Interviewer: The target is a bacterial plasmid stabilization protein: MYNLIVKKSVKKDIEDINRDDLQRIADNIRVLKFNPLPPGVKKIKKGKEFYYRLRQGNFRIGYRFDSTEKLIEIIYVRRRSERTYL

The starting nanobody, numbered sequentially, is: QVQLVESGGGLVQAGGSLRLSCAASGSIFYIFVAGWYRQAPGKERELVAAISSPGITNYADSVKGRFTISRDNAKNTVYLQMNSLKPEDTAVYYCNFEAYDEPDLLFDPYEYWGKGTPVTVSS

In silico complex, binder last:
Amino acid sequence: MYNLIVKKSVKKDIEDINRDDLQRIADNIRVLKFNPLPPGVKKIKKGKEFYYRLRQGNFRIGYRFDSTEKLIEIIYVRRRSERTYL
Amino acid sequence: QVQLVESGGGLVQAGGSLRLSCAASGSIFYIFVAGWYRQAPGKERELVAAISSPGITNYADSVKGRFTISRDNAKNTVYLQMNSLKPEDTAVYYCNFEAYDEPDLLFDPYEYWGKGTPVTVSS
């Protein structure tokens, strides 16, 4: 399975999210440890780099992973209507 | 303190079955991922099976089709049904929970390990 880290800025992203939504988001994130490319994930190009985005209810979760190091990094958690920055 | 307690290990003939159980002693609020690992003498500990909260599973190739992991979220208990056992399945089996024991740690869970339950498969 993959090891998972959460970018420091994500702690601010989640501080106003209610507990039920947070639990569902946390479950969805942990499932990536089994397969970092689940069905329905989108590859997002940003400049010369790219990341992956998956949806959990009204939220979008941005992440990247390294299959050699077996590492996933959670980049952001945003509501559907929010602007997404890297 | 939270402790994981394995049960259901023992001695079994090749081709037989065992059902391992793992339960938490103490307060666990939520288990994100649960798994079974095993370690034979002189070998590294290896993943046998894992199951997520929504029920997505992962199995080692050597046990696919023979072992089934399941969980009872209401009891904070995880099971490993081991069928068609082989001598090469002989090991100490450890359960592992990625979980937290209070509601405020949703993104910083603890990792808990059992002390292990020995399984011996005789030919």

All structures and outcomes here are computed, not measured.

The first trial changes the binder's asparagine 58 to phenylalanine and glutamate 98 to tryptophan. Asn58 in CDR2 touches target Phe34, while Glu98 in CDR3 forms salt bridges with target Arg30 and Lys33. What is the expected affinity change?

Designer: A large decrease, with no reliable pose. Losing the salt bridges is a plausible cause, though either substitution could contribute.

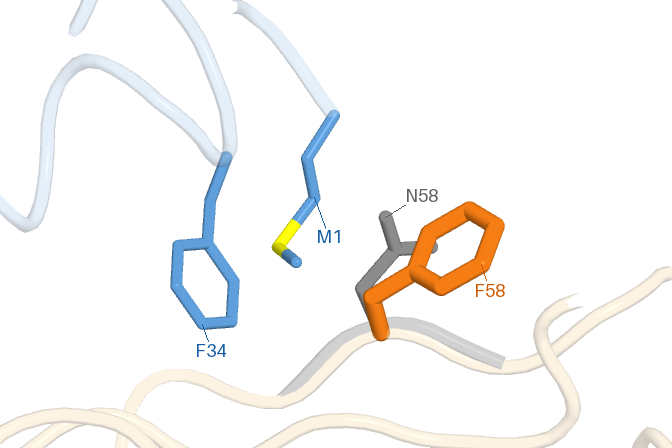
Asparagine 58 to phenylalanine, overlaid on the earlier pose, with the old side chain gray, the new orange, and target Met1 and Phe34 blue. Throughout, dashed lines are the polar contacts of just the one model drawn; a bond that most other predictions lack is treated as absent in the text.

Interviewer: Judge glutamate 98 to arginine with leucine 106 to arginine. CDR3's Leu106 rests against target Leu22. Does predicted binding drop?

Designer: Yes, steeply, and the binder's placement becomes uncertain. Arg98 probably repels the target's positive pair, while Arg106 brings charge to a hydrophobic contact.

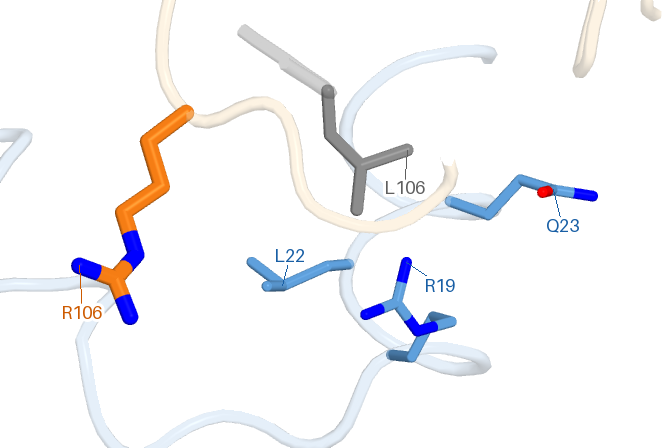
Leucine 106 to arginine, overlaid on the earlier pose, near target Arg19, Leu22 and Gln23.

Interviewer: CDR1's Val33 touches target Met1 and Phe34. My claim: valine 33 to isoleucine with leucine 106 to valine beats the baseline. Agree or disagree?

Designer: Agree, it is predicted to bind better and becomes the baseline. Ile33 meets target Arg30 and Phe34, and binder Phe107 joins Val106 against target Leu22. The pair may improve the hydrophobic fit.

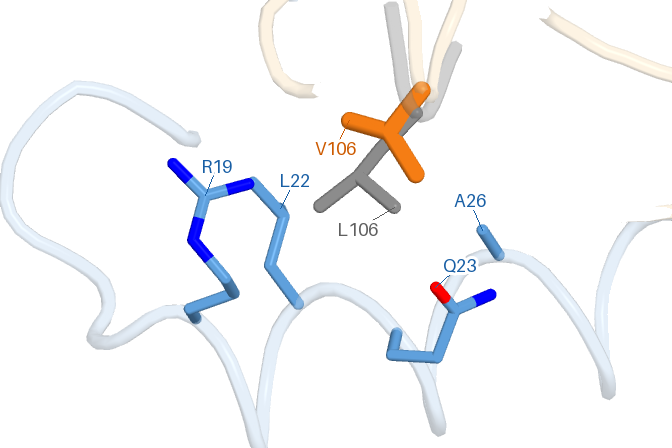
Leucine 106 to valine, near target Arg19, Leu22, Gln23 and Ala26.

Interviewer: CDR1's Tyr30 lies against target Gln23 and Asp27, hydrogen bonding to the latter. What does tyrosine 30 to arginine do to affinity?

Designer: Lowers it sharply, in the prediction. The arginine hydrogen bonds to target Gln23, but apparently cannot replace the ring's packing.

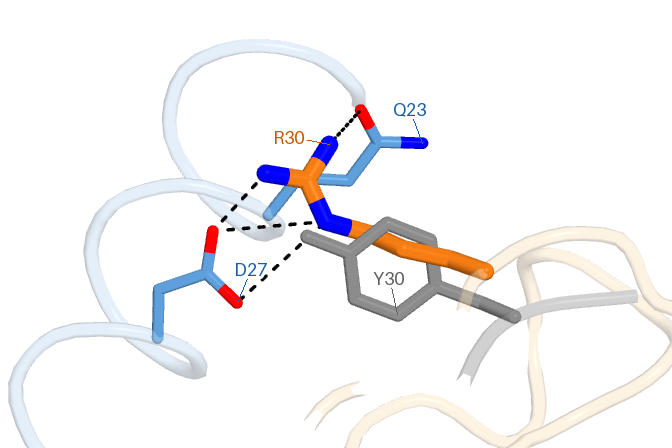
Tyrosine 30 to arginine, beside target Gln23 and Asp27.

Interviewer: What affinity change is expected from asparagine 58 to proline, next to target Phe34?

Designer: None to speak of, so Asn58 stays. Proline also touches that ring, suggesting the contact needs no amide.

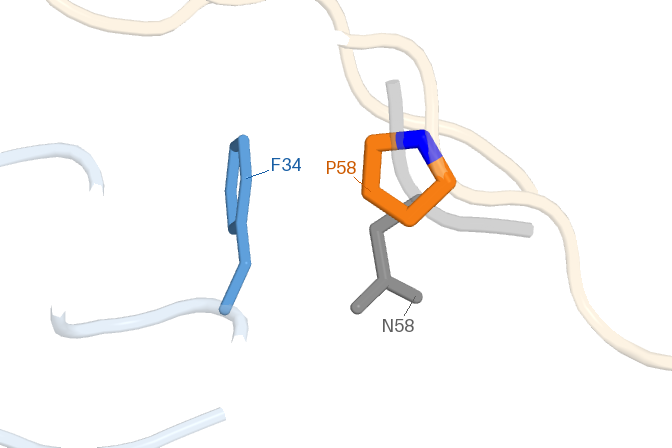
Asparagine 58 to proline, beside target Phe34.

Interviewer: Judge phenylalanine 32 to aspartate with valine 106 to proline. CDR1's Phe32 covers target Ala26, Asp27 and Arg30, and Val106 touches target Leu22. Does modelled binding drop?

Designer: Yes, heavily, leaving no trustworthy pose. Aspartate may repel target Asp27, and proline may distort CDR3.

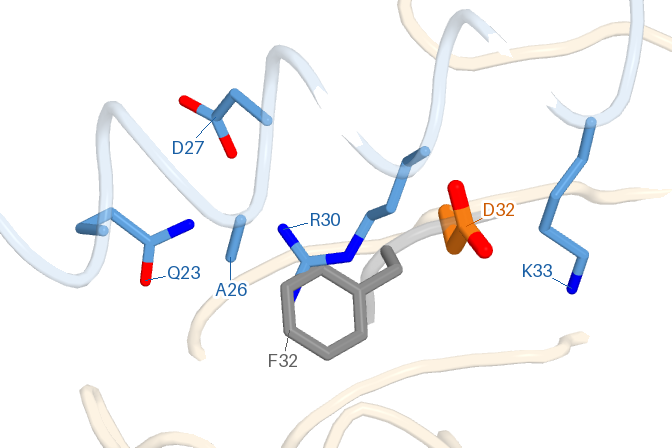
Phenylalanine 32 to aspartate, near target Ala26, Asp27 and Arg30.

Interviewer: CDR2's Ser53 grazes target Asp27, and CDR3's Pro103 leans on target Arg19. Suppose I claim that serine 53 to aspartate with proline 103 to aspartate improves binding.

Designer: I disagree; predicted binding is far worse, with no dependable placement. Repulsion from target Asp27 or a loosened CDR3 could be responsible.

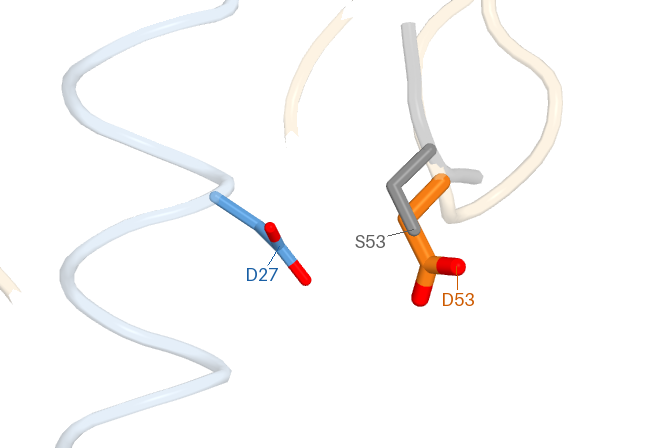
Serine 53 to aspartate, beside target Asp27.

Interviewer: CDR3's Phe107 sits among target Ile14, Leu22, Ile25, Ala26 and Ile29. What does phenylalanine 107 to methionine do to computed affinity?

Designer: Raises it, giving a new baseline. Methionine keeps those contacts except Ile25, and binder Tyr100 now reaches target Gln23. A flexible chain may fit this hydrophobic patch better than a rigid ring.

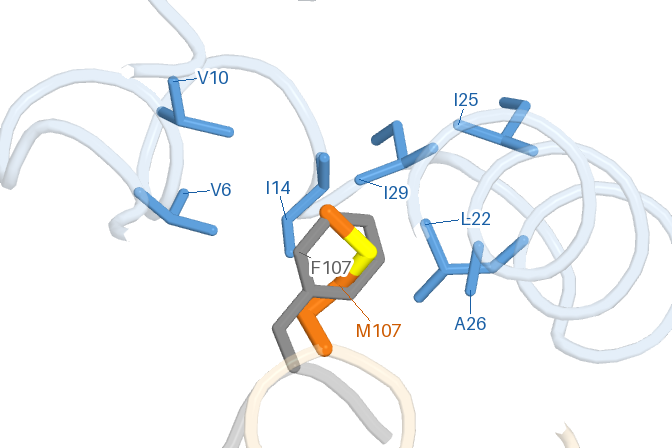
Phenylalanine 107 to methionine, among target Ile14, Leu22, Ile25, Ala26 and Ile29.

Interviewer: In CDR2, Ala50 touches target Met1 and Phe34, and Ile51 just brushes the latter. What is expected from alanine 50 to proline with isoleucine 51 to proline?

Designer: A large fall in predicted affinity, without a credible pose. Consecutive prolines remove backbone hydrogen bond donors and probably disrupt the strand.

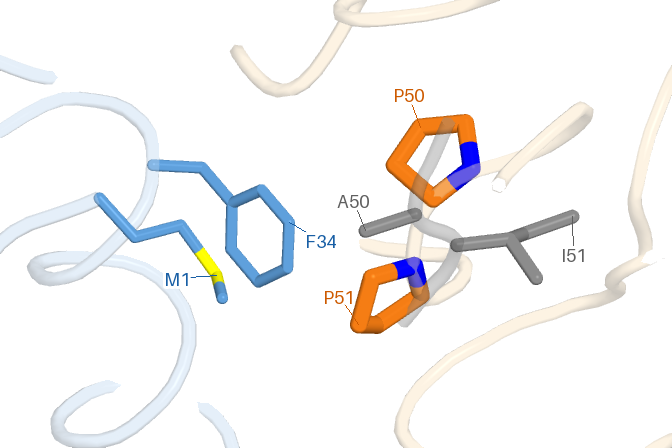
Alanine 50 and isoleucine 51 to proline, near target Met1 and Phe34.

Interviewer: Judge phenylalanine 29 to leucine with valine 106 to isoleucine. CDR1's Phe29 skims target Arg19, while Val106 contacts target Leu22 and Gln23. Does predicted binding drop?

Designer: No, it climbs, and both substitutions enter the baseline. Leu29 makes no lasting target contact, and Ile106 lies against target Arg19 and Leu22. Its extra carbon may improve packing, but this trial cannot separate the two effects.

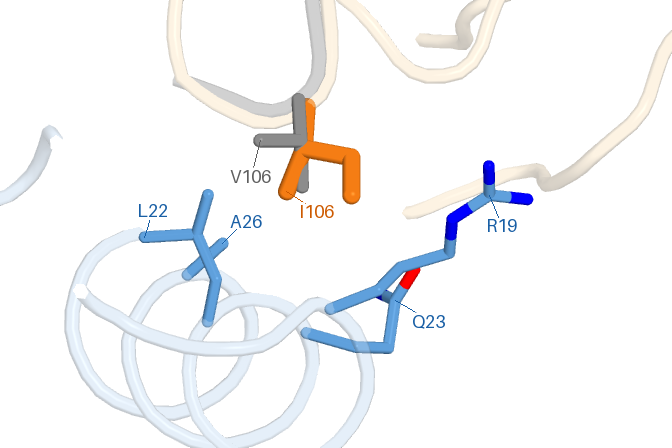
Valine 106 to isoleucine, near target Arg19, Leu22, Gln23 and Ala26.

Interviewer: Binder Phe32 still spans target Ala26, Asp27 and Arg30. Claim: phenylalanine 32 to valine makes a better binder. Agree?

Designer: Disagree; it is predicted to bind worse. Of those three, valine reaches only Arg30, so it seems too small to cover this stretch of helix.

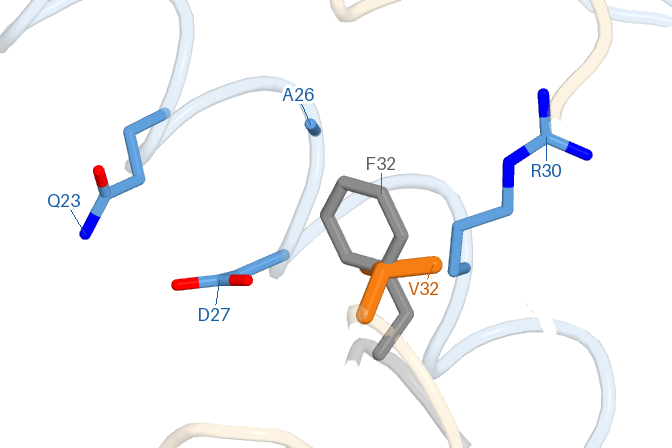
Phenylalanine 32 to valine, near target Ala26, Asp27 and Arg30.

Interviewer: Like binder Tyr30, CDR3's Tyr100 touches target Gln23, and it adds a hydrogen bond there. What does tyrosine 30 to arginine with tyrosine 100 to phenylalanine do?

Designer: It greatly lowers modelled affinity. The arginine forms a salt bridge with target Asp27, while Phe100 has no stable target contact. Charge pairing apparently cannot make up for the two tyrosines.

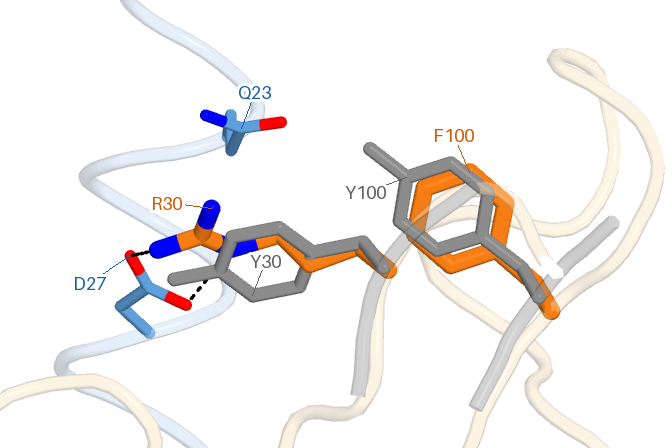
Tyrosine 30 to arginine and tyrosine 100 to phenylalanine, beside target Gln23 and Asp27.

Interviewer: What change is expected from phenylalanine 32 to aspartate alone, removing the ring over target Ala26, Asp27 and Arg30?

Designer: A large decrease in predicted affinity, with the pose unresolved. This substitution is therefore damaging without proline at binder position 106, probably by combining lost packing with charge repulsion.

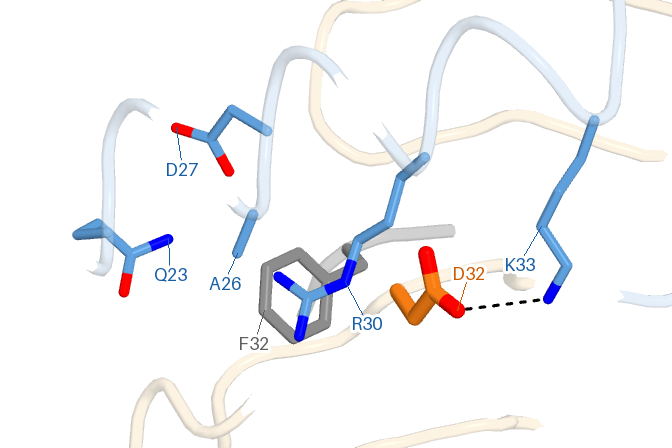
Phenylalanine 32 to aspartate, near target Ala26, Asp27 and Arg30.

Interviewer: Judge tyrosine 30 to histidine with tyrosine 100 to tryptophan, replacing both rings at target Gln23. Does computed binding drop?

Designer: Yes, a long way. His30 touches and hydrogen bonds to target Gln23 and Asp27, while Trp100 moves to target Arg19. Losing Tyr100's hydrogen bond may matter, but the contacts don't readily explain so large a fall.

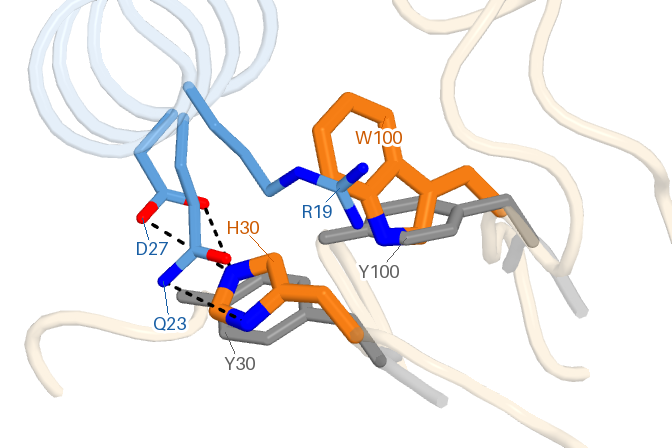
Tyrosine 30 to histidine and tyrosine 100 to tryptophan, near target Arg19, Gln23 and Asp27.

Interviewer: Claim: tyrosine 30 to glutamate, replacing the hydrogen bond donor to target Asp27, beats the baseline. Agree or disagree?

Designer: Disagree; expected binding is much weaker. Glu30 touches only target Gln23, probably repelled by the aspartate nearby. CDR3's contacts also rearrange, with Met107 leaving target Leu22.

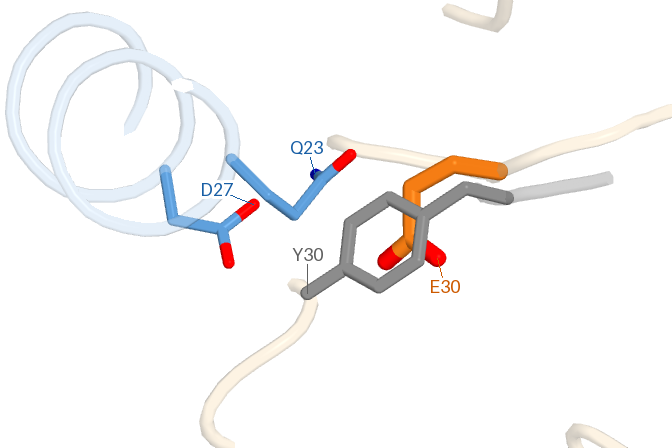
Tyrosine 30 to glutamate, beside target Gln23 and Asp27.

Interviewer: CDR2's Ile56 touches target Val31 and Phe34, further along the helix that binder Phe32 covers. What does phenylalanine 32 to asparagine with isoleucine 56 to valine do?

Designer: It cuts predicted affinity severely. Val56 keeps both contacts, but Asn32 reaches only target Arg30, which loses its salt bridge to binder Glu98. Given the other trials at 32, the missing ring is the likelier cause.

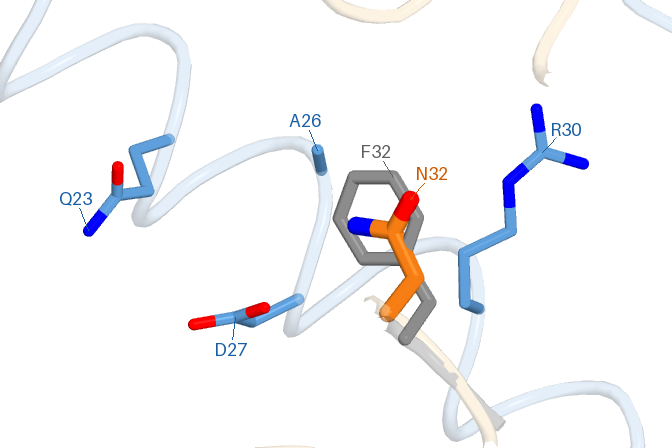
Phenylalanine 32 to asparagine, near target Ala26, Asp27 and Arg30.

Interviewer: CDR2's Pro54 meets target Val31, and CDR3's Pro109 meets target Arg30. What affinity change is expected from proline 54 to isoleucine with proline 109 to aspartate?

Designer: A decrease. Ile54 keeps its contact, but Asp109 hardly reaches the arginine despite their opposite charges. The prolines may help hold their loops in shape.

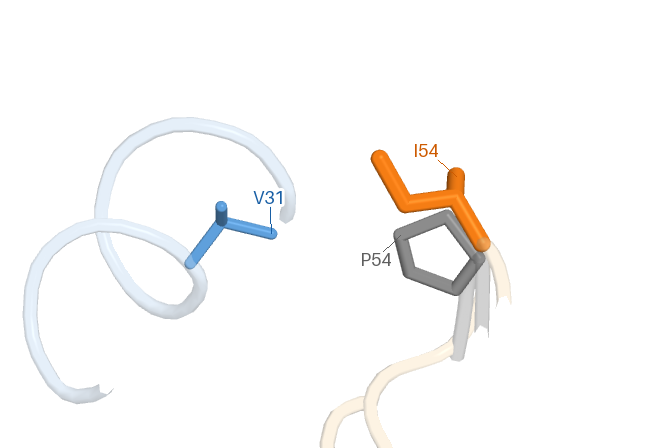
Proline 54 to isoleucine, beside target Val31.

Interviewer: Judge isoleucine 56 to aspartate, at target Val31 and Phe34, with proline 109 to lysine, at target Arg30. Does modelled binding drop?

Designer: Yes, drastically, and the pose shifts. Asp56 retains only target Phe34, and Lys109 lands near target Lys33. Charge on a hydrophobic patch and repulsion between lysines could both contribute.

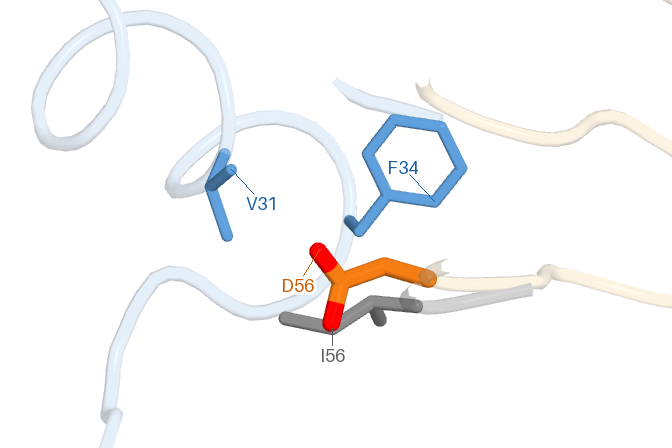
Isoleucine 56 to aspartate, beside target Val31 and Phe34.

Interviewer: Binder Tyr30 contacts target Gln23 and Asp27, and Ile33 contacts target Arg30, Lys33 and Phe34. Would you agree that tyrosine 30 to glutamine with isoleucine 33 to tryptophan binds better?

Designer: No, it is predicted to bind far worse. Gln30 hydrogen bonds to target Asp27 but loses the packing. Trp33 makes broad contact, including a hydrogen bond to target Arg30's backbone, yet binder Ala50 and Ser52 lose target Phe34, which suggests crowding.

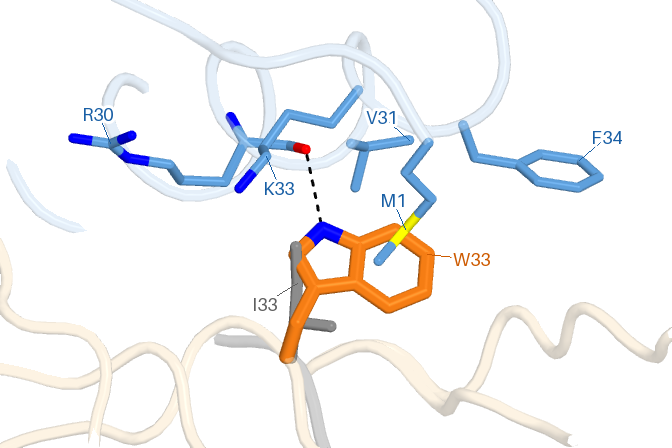
Isoleucine 33 to tryptophan, among target Met1, Arg30, Val31, Lys33 and Phe34.

Interviewer: Which design is best overall?

Designer: The one carrying phenylalanine 29 to leucine, valine 33 to isoleucine, leucine 106 to isoleucine and phenylalanine 107 to methionine. It has a confidently modelled interface and is predicted to bind far better than the start: QVQLVESGGGLVQAGGSLRLSCAASGSILYIFIAGWYRQAPGKERELVAAISSPGITNYADSVKGRFTISRDNAKNTVYLQMNSLKPEDTAVYYCNFEAYDEPDLIMDPYEYWGKGTPVTVSS

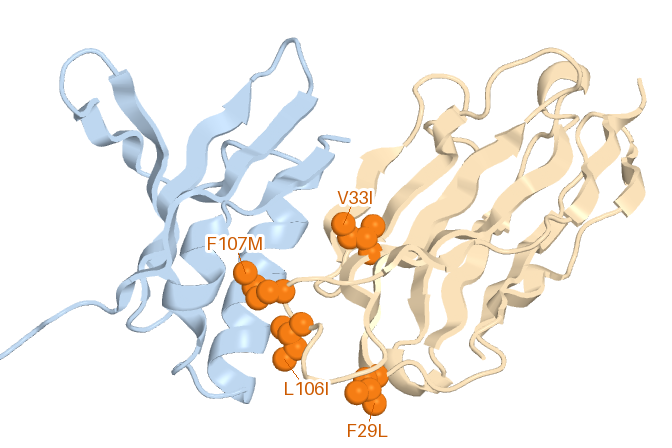
The final complex, with the target pale blue, the binder pale orange and the substituted side chains as orange spheres.

Interviewer: So what does this target want from a binder?

Designer: The predictions favor tyrosine at binder position 30 and phenylalanine at 32, lying along the target helix around Asp27. They favor methionine at 107 in the hydrophobic patch, and isoleucines at 33 and 106, though those two are only seen in paired substitutions. The preferred interface also keeps Glu98 by target Arg30 and Lys33, Tyr100 at target Gln23, and nonpolar CDR2 side chains against target Val31 and Phe34.

They disfavor losing the ring at 30 or 32, and placing acids near target Asp27. Less directly, the paired trials warn against charges on hydrophobic contacts, positive residues facing target Arg30 and Lys33, great bulk at 33, and prolines at 50 and 51.